Ecotin from Chryseobacterium posed a mixed chemical problem: a binder had to satisfy the backbone of an exposed strand, cover hydrophobic and aromatic loops, and accommodate the charged side chains nearby.

Target sequence: MIMKKIIGTCLLTSAILLNAQEKPTYPELTANTKRVDLKLPKIENEKDYKVEVRFGLEINVSECEDPKDFTFNKQNLKHEYGLPNYRYEYYSVAENQPIEIFSANNPGNCDKNKKTVKKILSSQNIFMEYNGYFSTPFFIPKNWTVEYKLWKIDGEFKTAK

The starting design was an 84-residue minibinder: SKYKMSALIKPDHIEVDVDGDIFKVHFLVINGEIGMEISNDDDIEIPEEVLEILTSILFKAKKKRSLLLFVKLLDKNGFKIEVE

Backbone model:
């Protein structure tokens, strides 16, 4: 056994030399996209946690508007997995996809002509395994953010009565 | 106690160190399934015990296509993990 071993579903000789020169790459940034890396600290018991991700959007709206959240087409959320291209695992959202903002009206004392910047979150959930080993890149529109929170297990399975 | 093992996670491969000998692990697709290639620049053969561990880890992680699961299983099996 002298050169290479190949492990897979097919029987292969240990002497097979692979010349796979295909270099995986991240998506190229455009004028309207950015990369945001989610990096979490290494901790004990990562299995006890889940990570919820939502996207943030800042919008310039009338003082009389009360934006609550937005939706996007979740089918346009791509997740490229780590194997076989492990360093190039990432999430991406198409830069030109439509969004829908859900708003309510602010009652009472507001100036319809005054604009303010308000931040809202996407209403769809993305859940990820906790990963303290390496960062997870997100390729998203420049005016979006990546927002996250941790969920921790609260005990053991119980039988319903 | 048998082997001192570490893994350096690089952008396009993993360097597995077994008692100072560096084995390069590249992932590939074989007949639609994820496999791995293991090599050493000096033609040193990877110890069979380590190969069996890496093979078991691959088969668990490839079901989910998960680099994270692969790395977690390396850690669980006594590899000191470093990320480049």

The binder's fourth strand paired with the target backbone at Lys5 and Ile7. Its third strand lay against the target loop carrying Leu83, Pro84 and Tyr86, and its second helix reached from that loop to target Tyr133 and Phe134.

All structures and binding changes were computed predictions, not laboratory measurements. Each mutant was made from, and compared with, the best design so far, called the parent.

## Mutant 1: L67R

The predicted verdict on L67R was an impaired binder. In the binder's second helix, Leu67 had rested against target Gly82, Leu83, Tyr86 and Phe134. Arginine reached target Tyr88 but gave up Leu83 and Tyr86, suggesting that a charged group suited this largely hydrophobic patch poorly.

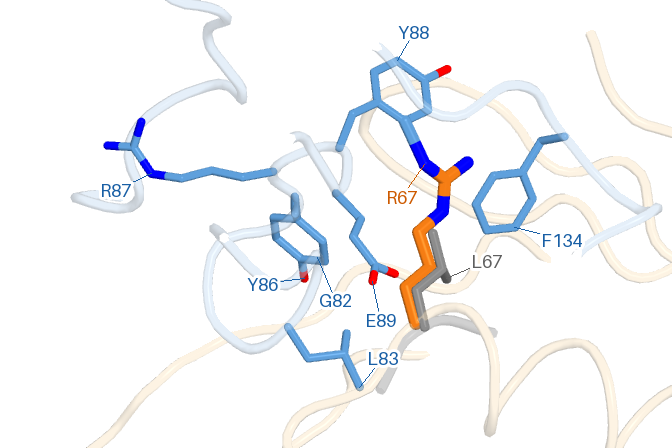
L67R is shown with the old side chain gray, the new one orange and target residues, including Leu83, Tyr86 and Phe134, blue. Here and below, any dashes link polar atoms that lie close in one sampled model; the text follows the consensus of the predictions, so the two can differ.

## Mutant 2: V83L

In predicted binding, the V83L mutant was impaired. Val83, on the binder's fifth strand, had only grazed target Tyr133 and Phe134, whereas leucine settled against Tyr133. Elsewhere, binder Glu33 left target Thr9, but the contacts did not clearly explain the decline.

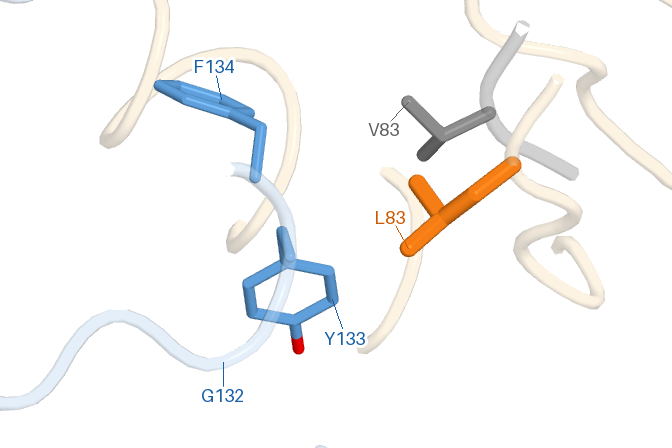
V83L is shown beside target Tyr133 and Phe134.

## Mutant 3: I14F

The sequence containing I14F was predicted to bind about as tightly as the parent, and was not kept. Either side chain on the binder's second strand leaned on target Tyr86, and the aromatic ring found no new partner.

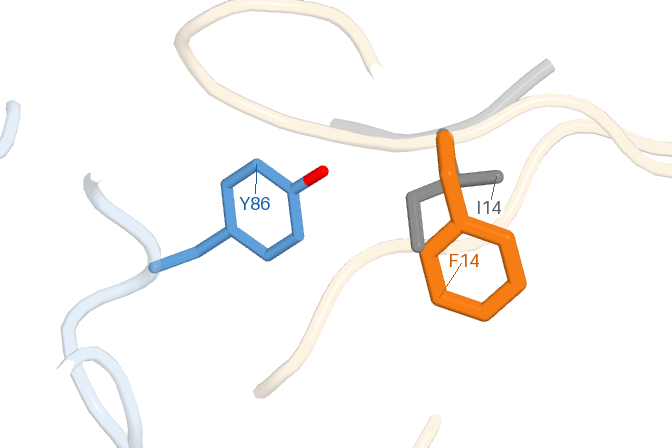
I14F is shown beside target Tyr86.

## Mutant 4: E33R

When E33R was introduced into the parent, modelled binding weakened. The charge reversal, on the binder's fourth strand, moved the side chain from target Thr9 to Cys10. New contacts appeared elsewhere, so the cause of the decline was unclear.

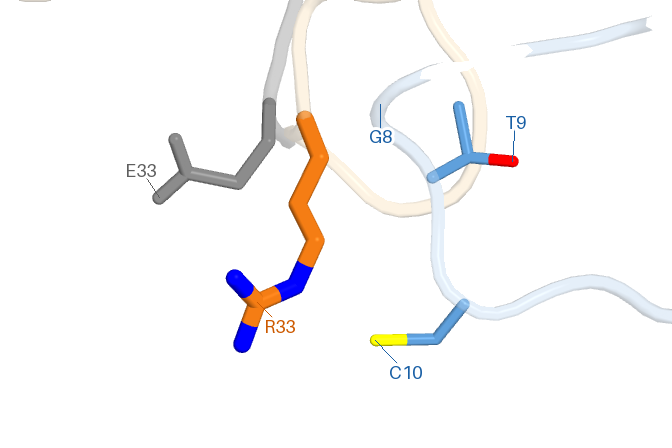
E33R is shown with target Gly8, Thr9 and Cys10.

## Mutant 5: H13G, L74M, D75K

For H13G, L74M and D75K together, the computed verdict was a probably impaired binder. In the second helix, binder Asp75 had packed against and hydrogen-bonded to target Tyr133; lysine instead formed a salt bridge with target Glu44. Binder Gly13 lost histidine's backbone hydrogen bond to target Tyr86, while binder position 74 stayed off the interface. Loosening the hold on both tyrosines may have outweighed the new charge pair.

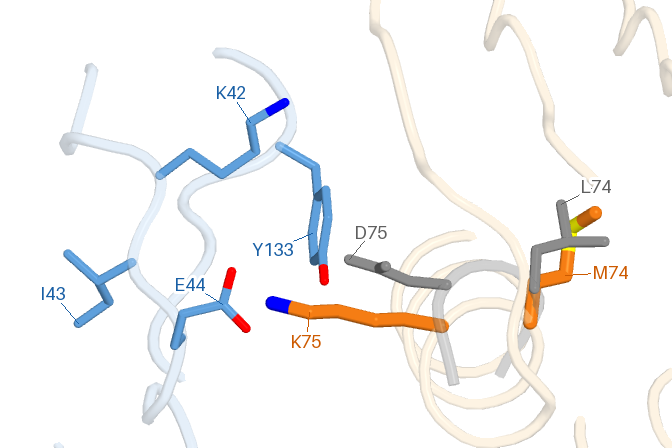
D75K and L74M are shown with target Lys42, Glu44 and Tyr133.

## Mutant 6: V16L, L58F, L67F

Binding-wise, the mutant with V16L, L58F and L67F was predicted to be essentially unchanged, so the parent stayed. Binder Phe67 kept leucine's partners and added target Arg87, consistent with a preference for hydrophobic bulk there. In the binder's first helix, Phe58 still met target Ile7, although Leu51 no longer did. Binder position 16 had no lasting contact either way.

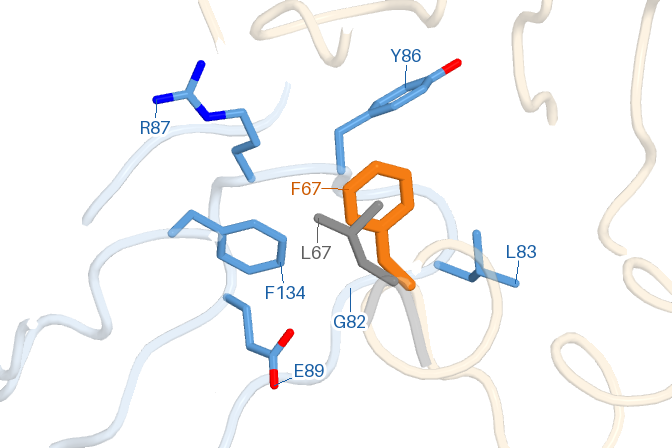
L67F is shown among target Leu83, Tyr86, Arg87 and Phe134.

## Mutant 7: F59Q, K72R, K76E

The sequence containing F59Q, K72R and K76E was predicted to bind more tightly, and became the parent. In the second helix, binder Lys76 had lacked a stable partner, but glutamate formed a salt bridge with target Lys47. Binder Arg72 kept the salt bridge to target Glu46 and the hydrogen bond to the Tyr130 backbone, while its packing moved from target Tyr133 to Lys47. Binder Gln59 gave up only glancing contacts with target Ile7 and Gly8.

Matching adjacent target charges with their opposites plausibly helped, but none of these replacements was tested alone.

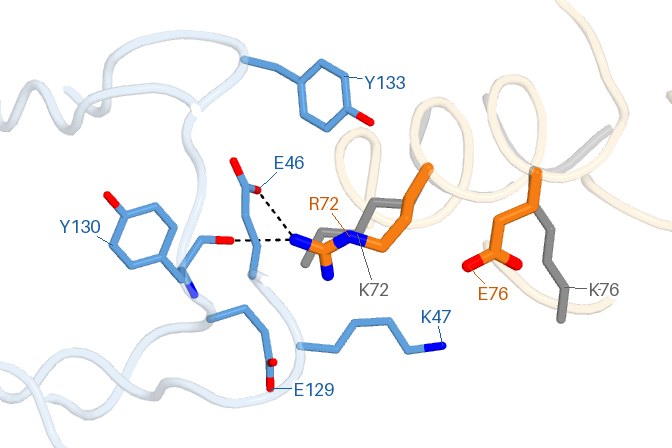
K72R and K76E are shown with target Glu46, Lys47, Tyr130 and Tyr133.

## Mutant 8: L68I

When L68I entered the new parent, predicted binding weakened. Leu68, in the binder's second helix, had touched target Asn131 and Tyr133; isoleucine kept Asn131 but exchanged Tyr133 for Phe134. The two side chains are isomers, so shape was the likely cause: isoleucine branches closer to the backbone.

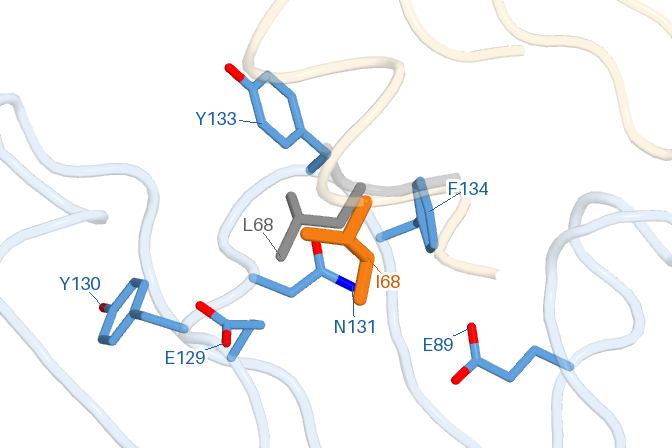
L68I is shown with target Asn131, Tyr133 and Phe134.

## Mutant 9: L28R, R65Q, E84A

The predicted verdict on L28R, R65Q and E84A was a greatly impaired binder. In the loop before the binder's second helix, Gln65 preserved the backbone pairing with target Leu83 but lost arginine's packing against target Tyr81. Binder Arg28 lost leucine's faint contacts, and the backbone hydrogen bond from binder position 84 moved from target Arg87 to Tyr88. The shares of the damage could not be separated.

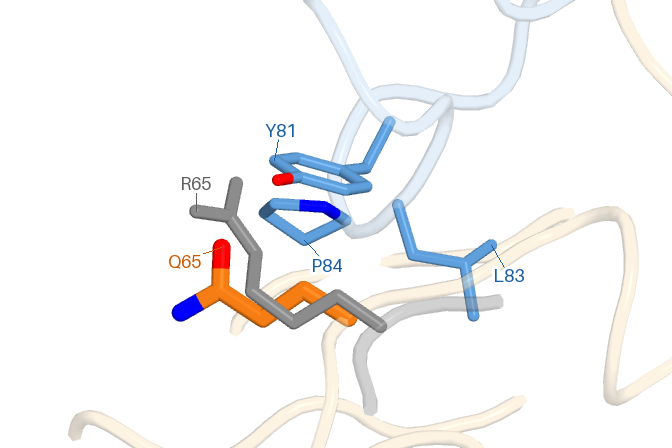
R65Q is shown with target Tyr81, Leu83 and Pro84.

## Mutant 10: E37F, R65F, L67A

In computed binding, the mutant with E37F, R65F and L67A was severely impaired. It could not be placed reliably on the target, so only the old contacts offered clues. The replacements removed binder Glu37's charge opposite target Lys4, changed the residue lying on target Tyr81, and cut the well-packed binder Leu67 side chain to a methyl group.

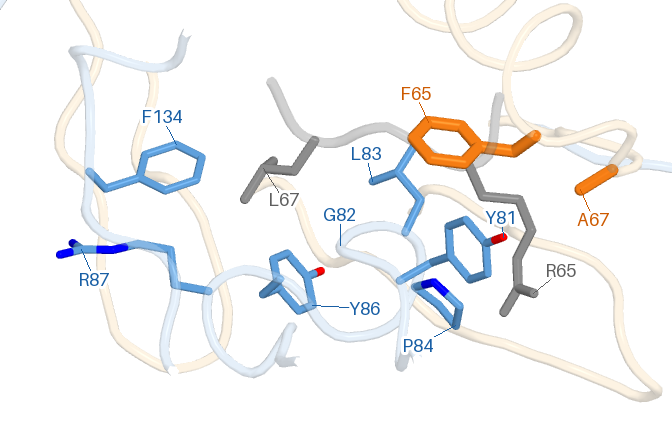
L67A and R65F, laid onto the parent's pose, are shown with target Tyr81, Leu83, Tyr86 and Phe134.

## Mutant 11: D12M, G35L, N40I

The sequence containing D12M, G35L and N40I was expected to bind far more loosely. All three original residues had only skimmed the target, yet the binder shifted: its Met12 met target Leu83, while its Phe27 and Val29 lost packing against that same loop. One possibility was that leucine did not fit at Gly35 in the binder's fourth strand.

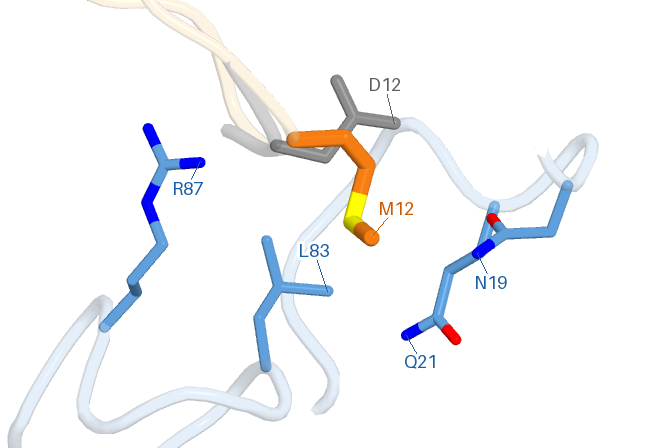
D12M, with the old binder laid onto the new pose, is shown near target Gln21, Leu83 and Arg87.

## Mutant 12: N31L, I34M, E76V

When N31L, I34M and E76V were introduced, modelled binding weakened sharply. Binder Met34 lost isoleucine's contacts with target Leu83 and Pro84, and binder Val76 could not keep the salt bridge to target Lys47. Loop position 31 of the binder remained unengaged. The binder also moved, breaking the backbone pairing of its Met36 with target Ile7, so several losses probably contributed.

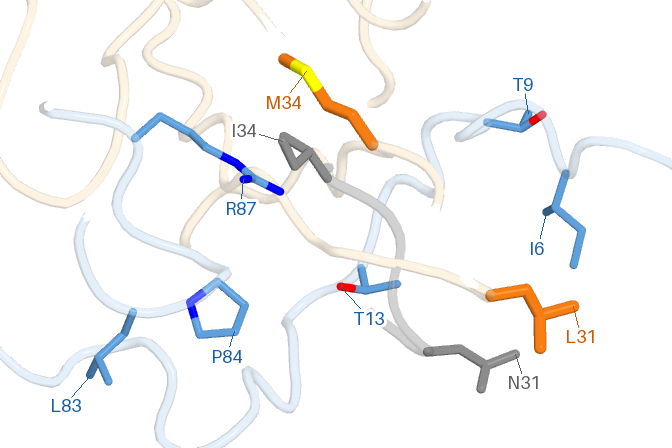
I34M and N31L are shown with target Ile6, Thr9, Leu83 and Pro84.

## Mutant 13: I34V

For I34V, the computed verdict was an impaired binder. Valine, on the binder's fourth strand, still reached target Leu83 and Pro84, but with one carbon fewer it may have fitted less snugly. Binder Leu67 also lost touch with target Arg87.

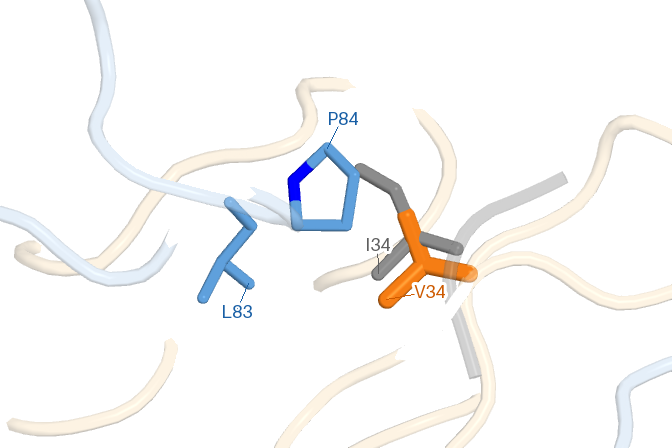
I34V is shown beside target Leu83 and Pro84.

## Mutant 14: E45P, R65K, L68I

Binding-wise, the mutant with E45P, R65K and L68I was predicted to be heavily impaired. Binder Ile68 again traded target Tyr133 for Phe134. In the binder's loops, Pro45 lost glutamate's contact with target Met3, while Lys65 retained target Tyr81 and paired with the backbone at Gly82 and Leu83. L68I alone had cost less, implicating at least one of the other replacements too.

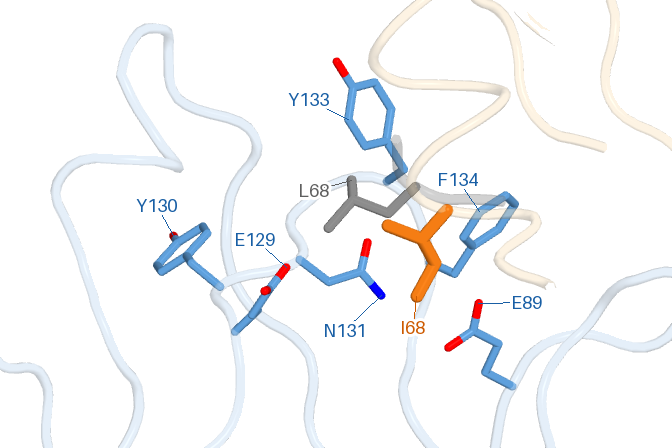
L68I is shown near target Asn131, Tyr133 and Phe134.

## Mutant 15: S39N

The sequence containing S39N was predicted to bind more loosely. Ser39, on the binder's fourth strand, had sat against target Lys4; asparagine found no lasting partner. The binder shifted and its Met36 separated from target Ile7, suggesting that the larger side chain disturbed the strand pairing.

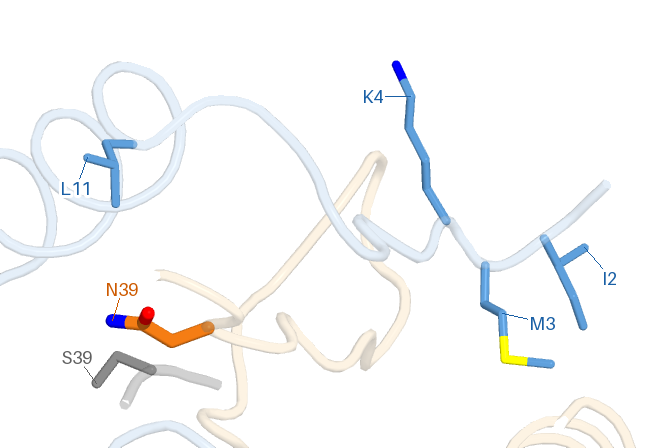
S39N is shown with target Met3, Lys4 and Leu11.

## Mutant 16: I9Y

When I9Y was introduced into the parent, predicted binding improved, and the replacement was kept. On the binder's first strand, Ile9 had packed against target Arg87. Tyrosine preserved the backbone hydrogen bond to that residue but lay against target Tyr86 and Phe134, probably helping by bridging aromatic rings from two separate loops. Binder Leu58 also regained contact with target Ile7.

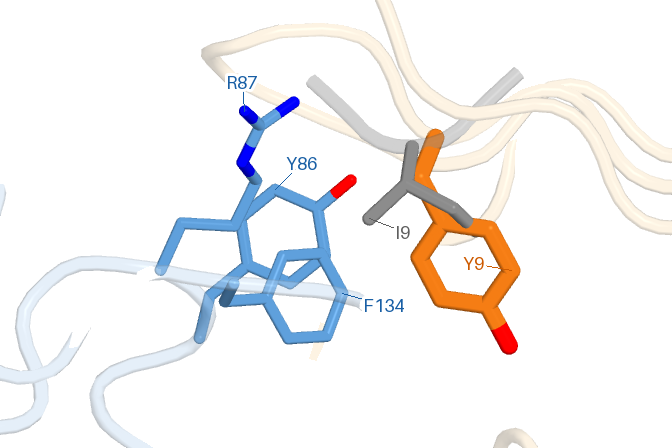
I9Y is shown with target Tyr86, Arg87 and Phe134.

## The resulting design

The best design carried I9Y, F59Q, K72R and K76E. Its interface was confidently modelled, and its predicted binding was far better than that of the starting design.

Final sequence: SKYKMSALYKPDHIEVDVDGDIFKVHFLVINGEIGMEISNDDDIEIPEEVLEILTSILQKAKKKRSLLLFVRLLDENGFKIEVE

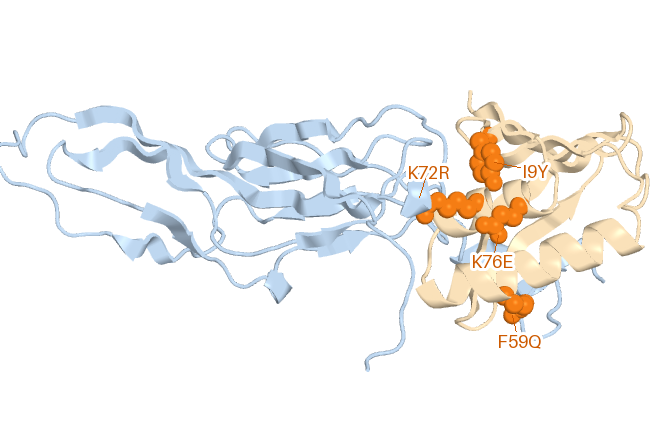
The final complex is shown with the target pale blue, the binder pale orange and side chains that differ from the start as orange spheres.

The predictions favored well-shaped hydrophobic side chains over the target's loops. On the binder, that meant tyrosine at position 9 against target Tyr86 and Phe134, leucine or perhaps phenylalanine at 67, leucine at 68, and isoleucine at 34, alongside the unchanged Phe27 and Val29. They also favored complementary charges, with binder Arg72 and Glu76 facing target Glu46 and Lys47. That pair arrived together with binder Gln59, which hydrogen-bonded to target Thr9 in the final model.

Backbone pairing carried much of the rest. Binder Met36 and Ile38 paired with target Ile7 and Lys5, with the binder's acidic Glu37 and small Ser39 beside target Lys4. Binder Arg65 paired with target Leu83 and covered Tyr81.

The binder replacements to avoid, by these predictions, were arginine at 33 or 67, asparagine at 39, and the seemingly mild I34V, L68I and V83L. Changes to binder Gly35, Glu37 and Arg65 fared badly only as parts of combinations, so their individual costs remained uncertain. Overall, the predictions favored keeping the strands paired and the binder in place while extending its cover of the target's aromatic rings.